User: The target is a rosid late embryogenesis abundant protein of the LEA-2 subgroup, possibly just one domain of it.

Target: MVIWQHIVFENLYYQAGNDESGVPTDMLSLNSTVTISYRNRAAFYAFHVTSTPLELHHFQLKLASGKMEEFTQPRKSDRTVKTIVAGHQVPLYGGIPVLVDTRPHLNRISVPLNLTFMVKSRTDILGTMVKTKFYGGFICSFTFRGNKLGESLNLTDSCIYQ

Starting 82-residue minibinder: GLTLHIERRRGRGYIEYYISLSEGGLSQEVDVRVPKDNRRLRRRVERIIRRIERIARSRSESEAFFEIQDLLYDIIDIVANA

In silico complex, binder last:
């Protein structure tokens, strides 16, 4: 089970550029670290744990993605998993209006974001007498504030199962 | 809301219990096979299932999913160690 999660925005870089077809656009580079705490409370078996890609969105605009490392979680144990969730020179086409302002101090911006992912776990106990699957889809809605760059933001109360 | 589905199937030498629990973005599936000749184990599994059904029927607020999930893990444990 995912117990808690937080995010740190490591870097954010906003610039003019061109998309792959040469069309001028504003571009965003974003580097974040998502930390997830996972607990296996089972007394007698491990779980194989995977996740769908972790994605950061501003409304429908995908800004960043990352792949959580899959792992086997031993019985009665906890793990902290860090995933880099990044986007490189993502064309925005003005889709984040607060960034289009010609003199934004990045430390003064507020950008509503969603982090989405689905945690999957399964076990297959020897002899095929027991099979189990768990899916937990998360949507975490929060506001990135530029003056919080490099600071840990606790998402535990901002996430719902969807 | 909370959705509980329980299915019992007879197989070769066993009874299969398929249990599906969901609420919002949470889903738990459990599939266990209990030997037909182990009546003690079958009674224990059925007793836990009846408790699960009571909780699901009487649900009022949050955490019913996780309370039932814990009971599903109890079923897994007793079957795995039988």
């Amino acid at each position: 089970m995912v117990i808690w999660q937080h995010i740190v925005f490591e870097n954010l870089y906003y610039q003019a550029g061109n998309d792959e077809s040469g069309v001028p656009t504003d571009m965003l580079s974003l580097n974040s670290t998502v930390t997830i705490s996972y607990r296996n409370r089972a007394a007698f078996y491990a779980f194989h744990v995977t996740s769908t890609p972790l994605e950061l969105h501003h409304f429908q605009l995908k800004l960043a993605s990352g792949k959580m490392e899959e792992f086997t979680q031993p019985r009665k144990s906890d793990r902290t998993v860090k995933t880099i969730v990044a986007g490189h020179q993502v064309p925005l086409y003005g889709g984040i209006p607060v960034l289009v302002d010609t003199r934004p101090h990045l430390n003064r911006i507020s950008v509503p974001l969603n982090l989405t992912f689905m945690v999957k776990s399964r076990t297959d106990i020897l002899g095929t007498m027991v099979k189990t699957k768990f899916y937990g889809g998360f949507i975490c809605s929060f506001t990135f504030r530029g003056n919080k760059l490099g600071e840990s933001l606790n998402l535990t109360d901002s996430c719902i199962y969807q | 809301g909370l959705t509980l589905h329980i299915e019992r199937r007879r197989g070769r030498g066993y009874i299969e219990y398929y249990i599906s629990l969901s609420e919002g973005g949470l889903s738990q599936e459990v599939d266990v096979r209990v030997p037909k000749d182990n009546r003690r184990l079958r009674r224990r599994v059925e007793r836990i299932i009846r408790r699960i059904e009571r909780i699901a029927r009487s649900r009022s607020e949050s955490e019913a999913f996780f309370e039932i999930q814990d009971l599903l893990y109890d079923i897994i444990d007793i079957v795995a160690n039988a």

Where do they meet?

Expert: The site centres on target residues Met129 to Gly137, whose backbone pairs with the binder's third strand. The binder's second helix lies alongside, touching the target's Phe44, Tyr45, Phe47 and Tyr161, among others. All structures and outcomes here are computed predictions, with no binding measured.

User: Each step changes the parent, the best design so far. What does L26D+S27T+I76M do?

Expert: Predicted binding is far weaker. Binder Leu26 packs against target Phe134 and Tyr161, whereas Asp26 keeps only Phe134, and the neighbouring backbone bond to target Gly137 disappears. Thr27 and Met76 preserve their predecessors' contacts, so charge on an aromatic patch is the likeliest problem.

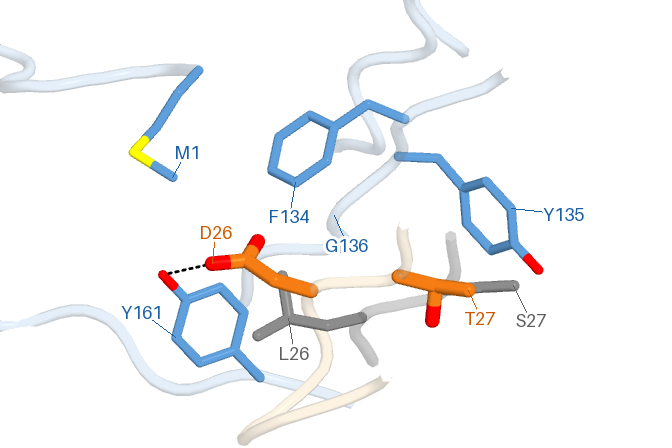
L26D and S27T near target Phe134, Tyr135 and Tyr161, with old side chains gray, new ones orange and target residues blue. Dashes in these pictures mark polar contacts in a single prediction; a bond that most other predictions lack is treated as absent in the text.

User: And D37R+A80I?

Expert: The design ranks higher and becomes the parent. Binder Ala80 only grazes target Val130, but Ile80 reaches Tyr45, Ile125 and Leu126. Position 37 has no stable target contact either way, so the added hydrophobic packing probably explains the gain.

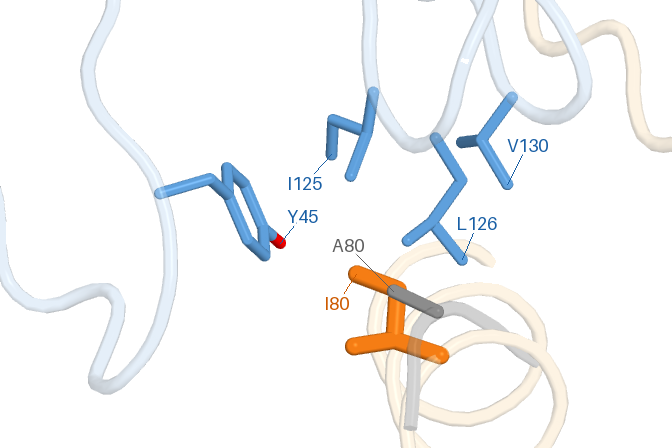
A80I with target Tyr45, Ile125, Leu126 and Val130.

User: What about G25D+Y73F+I80F?

Expert: The modelled interface deteriorates sharply. Binder Asp25 adds contacts with target Met118 and Gln162, and Phe73 still meets Phe47. However, Phe80 trades isoleucine's partners for target Phe44, suggesting that the ring fits that hydrophobic patch poorly.

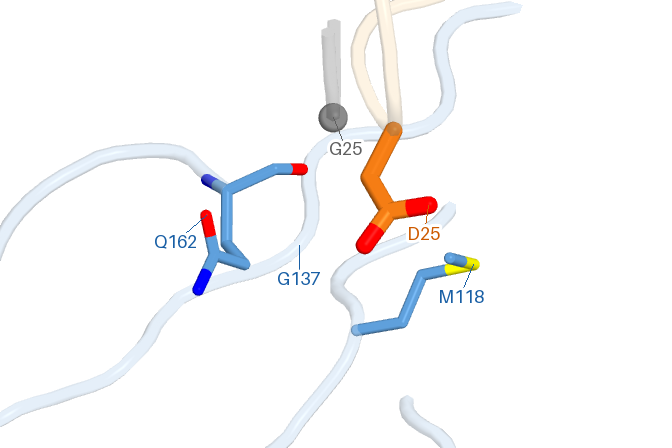
G25D with target Met118, Gly137 and Gln162.

User: Q28S+E29L+I80F?

Expert: Predicted affinity decreases greatly. Ser28 lacks glutamine's hydrogen bond to the target Lys133 backbone, though Leu29 maintains strand pairing. Phe80 touches target Phe44 and Ile125 but misses Tyr45 and Leu126. Binder Leu26 and Phe65 also leave Phe134, and new contacts elsewhere apparently cannot compensate.

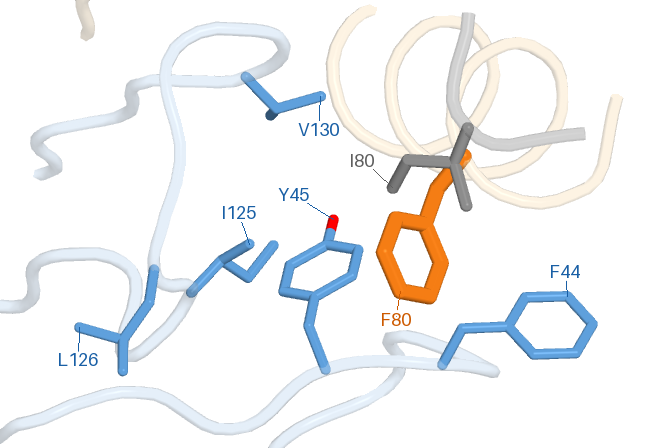
I80F with target Phe44, Tyr45, Ile125 and Leu126.

User: How does R33T+I76L fare?

Expert: It ranks lower. Thr33 holds target Met129 as arginine does, and Leu76 retains Tyr45, Val130 and Thr132. The unchanged contacts leave the loss unexplained.

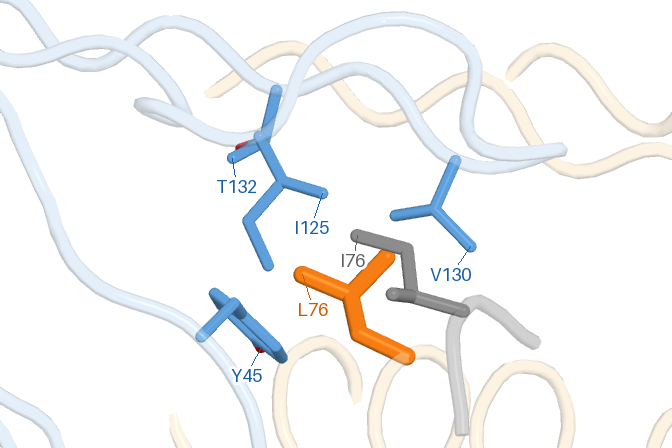
I76L with target Tyr45, Val130 and Thr132.

User: And L26F+I76Y?

Expert: This ranks far lower, and the binder cannot be placed reliably. Both parent residues sit against the target, Leu26 on Phe134 and Tyr161, Ile76 on Tyr45, Val130 and Thr132. Larger rings may crowd these spots.

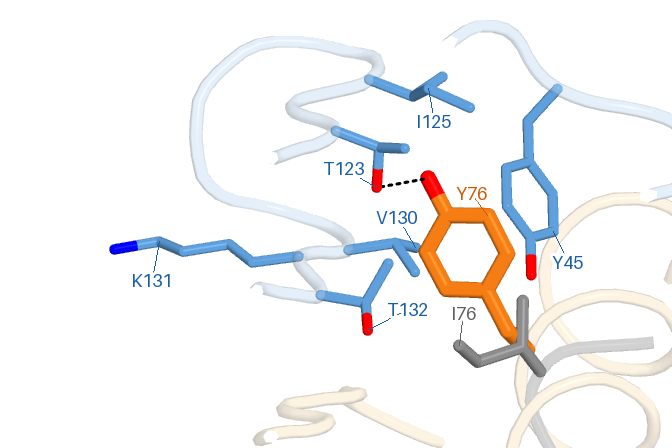
I76Y with target Tyr45, Val130 and Thr132.

User: What happens with L26R+R33K+I80V?

Expert: Predicted binding is weaker. Arg26 keeps target Tyr161 but loses Phe134, and the smaller Val80 meets Phe44 instead of isoleucine's partners. Lys33 preserves the Met129 contacts, so reduced hydrophobic packing is a plausible cause.

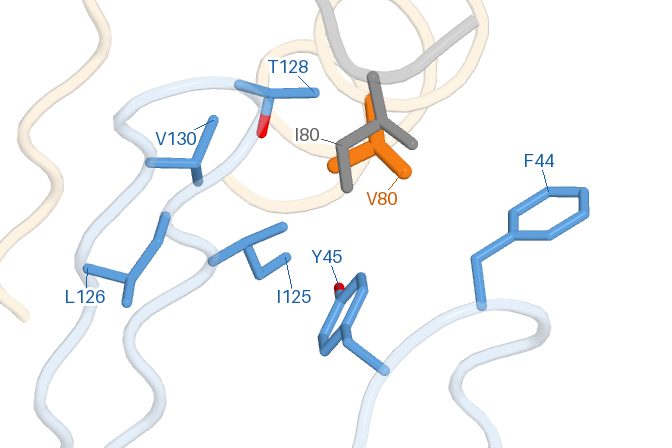
I80V with target Phe44, Tyr45, Ile125 and Leu126.

User: E29Q+Y73E+I80R?

Expert: There is a large decrease in predicted affinity. Gln29 stays paired with target Lys133. Glu73 swaps packing on Phe47 for a hydrogen bond to Tyr45, and Arg80 gives up its hydrophobic patch to bond with the Phe44 backbone. Polar bonds seem a poor substitute for packing here.

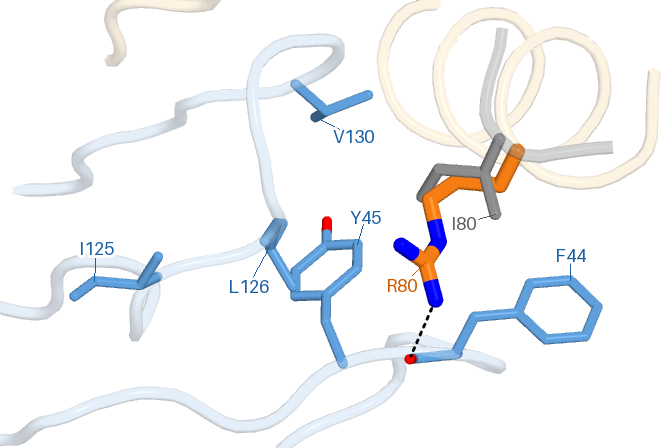
I80R with target Phe44, Tyr45, Ile125 and Leu126.

User: What does Q28R+V30R give?

Expert: It ranks much lower, with no dependable pose. In the parent, Gln28 contacts target Lys133 and Phe134, while Val30 brushes Lys131 and Thr132. Long, positive side chains may be hard to accommodate beside this lysine-bearing strand.

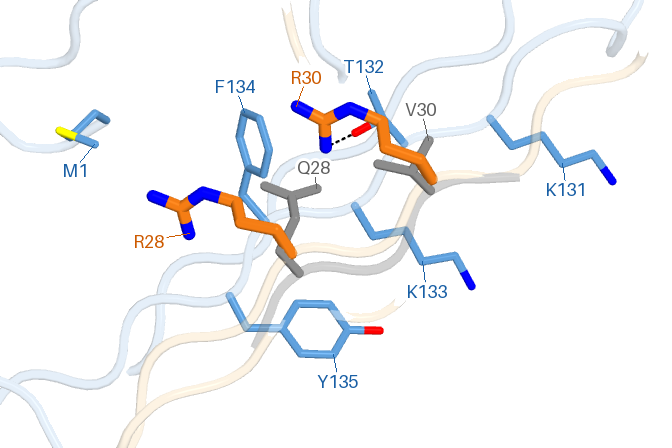
Q28R and V30R with target Lys131, Thr132, Lys133 and Phe134.

User: And L26F+D31E?

Expert: The modelled interface deteriorates markedly. Phe26 keeps leucine's partners and adds target Gly136, while Glu31 retains backbone pairing with Lys131. The contacts offer no explanation, although both designs carrying Phe26 fare badly.

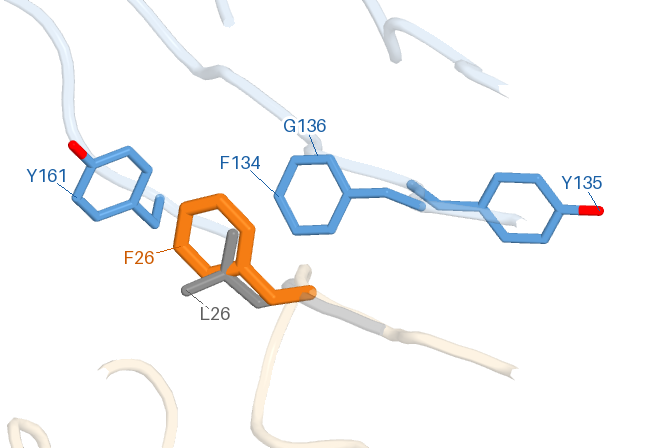
L26F with target Phe134, Gly136 and Tyr161.

User: How about L26E+I80F?

Expert: Predicted binding is much weaker, and the pose is uncertain. The changes replace the leucine on target Phe134 and Tyr161 with a charge, and the isoleucine on Tyr45, Ile125 and Leu126 with a ring. Either could be responsible.

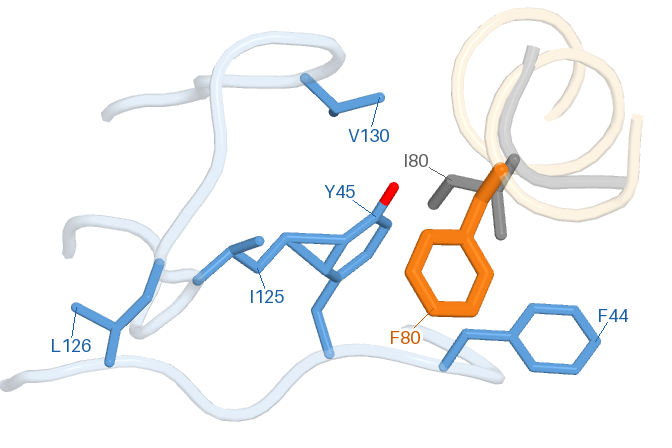
I80F with target Tyr45, Ile125 and Leu126.

User: P35A+F66L?

Expert: Predicted affinity decreases. Neither residue at binder position 35 contacts the target consistently. Phe66 rests on target Tyr161, a contact that Leu66 fails to hold, perhaps for lack of reach. Binder Tyr73 also loses target Phe47.

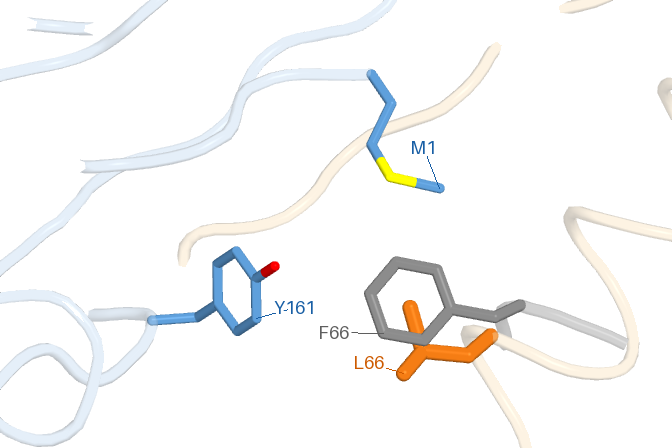
F66L with target Met1 and Tyr161.

User: What about E16N+G24P+Q28H?

Expert: The modelled interface improves, making this the parent. His28 keeps glutamine's packing on target Phe134 and hydrogen-bonds to Thr132 instead of the Lys133 backbone. Pro24 lightly touches target Tyr161 and Gln162 and may stiffen its loop, while position 16 remains without a lasting contact. Histidine's polar ring seems well suited, but no change is tested alone.

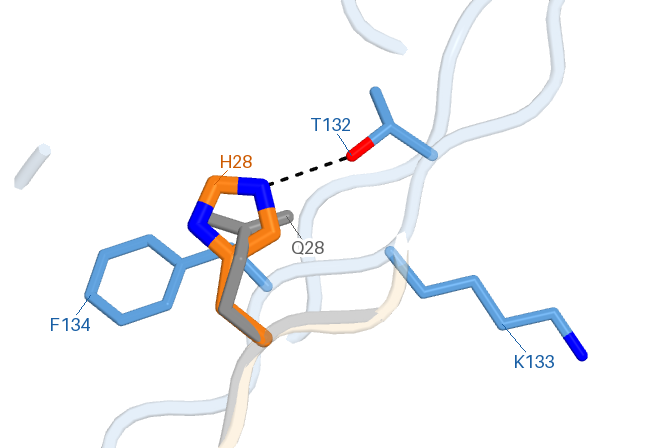
Q28H with target Thr132, Lys133 and Phe134.

User: And F66N+I76R?

Expert: The design ranks far lower. The binder adopts a different pose: Asn66 meets target His105 instead of Met1 and Tyr161, and Arg76 leaves Tyr45, Val130 and Thr132 for Tyr14, Ala16 and a salt bridge with target Asp26. Losing hydrophobic anchors probably dislodges the helix.

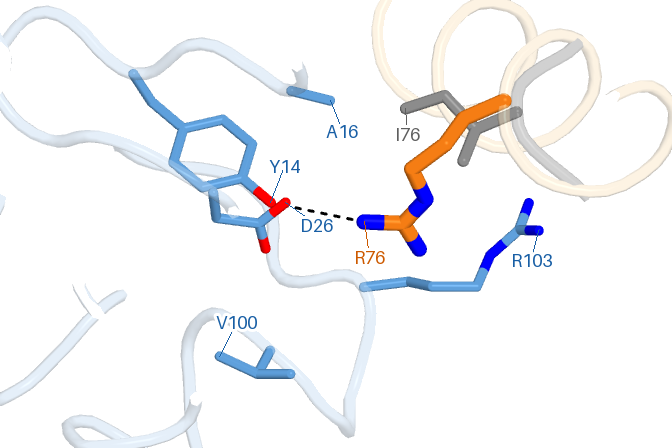
I76R with target Tyr14, Ala16 and Asp26, with the old binder overlaid on the new pose.

User: D31L+Y73M?

Expert: Predicted affinity is essentially unchanged, so the parent stays. Leu31 pairs with target Lys131 through its backbone, as aspartate does. Tyr73 only skims the target in this parent, and Met73 meets Ala42. Binder Asp70 gains a salt bridge to target Arg41, with no evident net benefit.

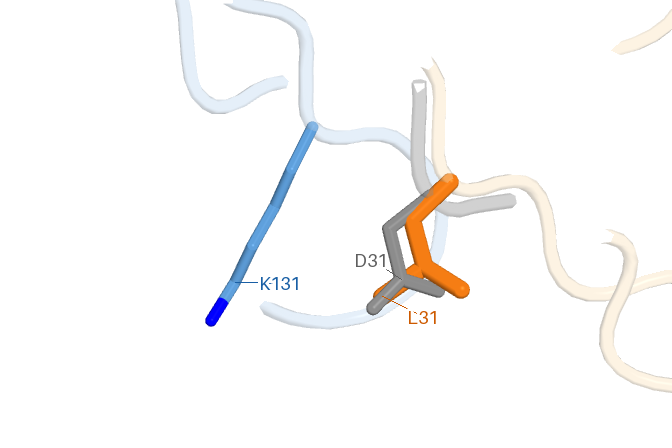
D31L with target Lys131.

User: Which design is best overall?

Expert: The one carrying D37R+A80I and E16N+G24P+Q28H. It ranks far higher than the start, with a confidently predicted interface.

Final sequence: GLTLHIERRRGRGYINYYISLSEPGLSHEVDVRVPKRNRRLRRRVERIIRRIERIARSRSESEAFFEIQDLLYDIIDIVINA

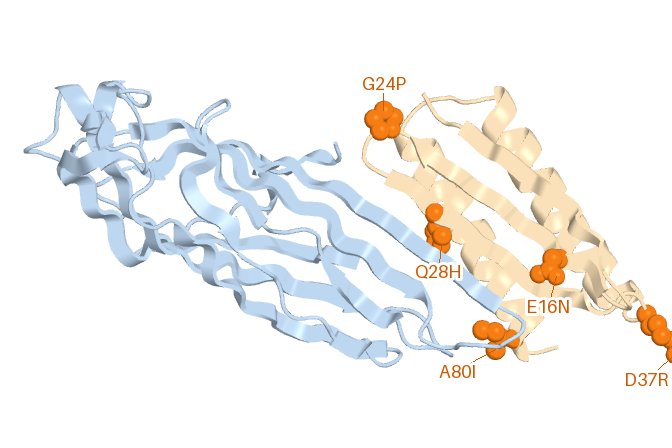
The final complex, with the target pale blue, the binder pale orange and side chains that differ from the start as orange spheres.

User: What does this target want from a binder?

Expert: The predictions favor a strand, binder residues 25 to 33, paired with target Met129 to Gly137 and flanked by closely fitting hydrophobic side chains. These are binder Leu26 on target Phe134 and Tyr161, Phe66 on Met1 and Tyr161, Ile76 on Tyr45, Val130 and Thr132, and Ile80 on Tyr45. Histidine at binder position 28 offers both packing and a hydrogen bond, while positions 31 and 73 tolerate leucine and methionine.

Every step combines changes, so individual preferences are inferences. Still, the predictions argue against charges or aromatic rings at 26, 76 and 80, smaller side chains at 66 and 80, and arginines together at 28 and 30.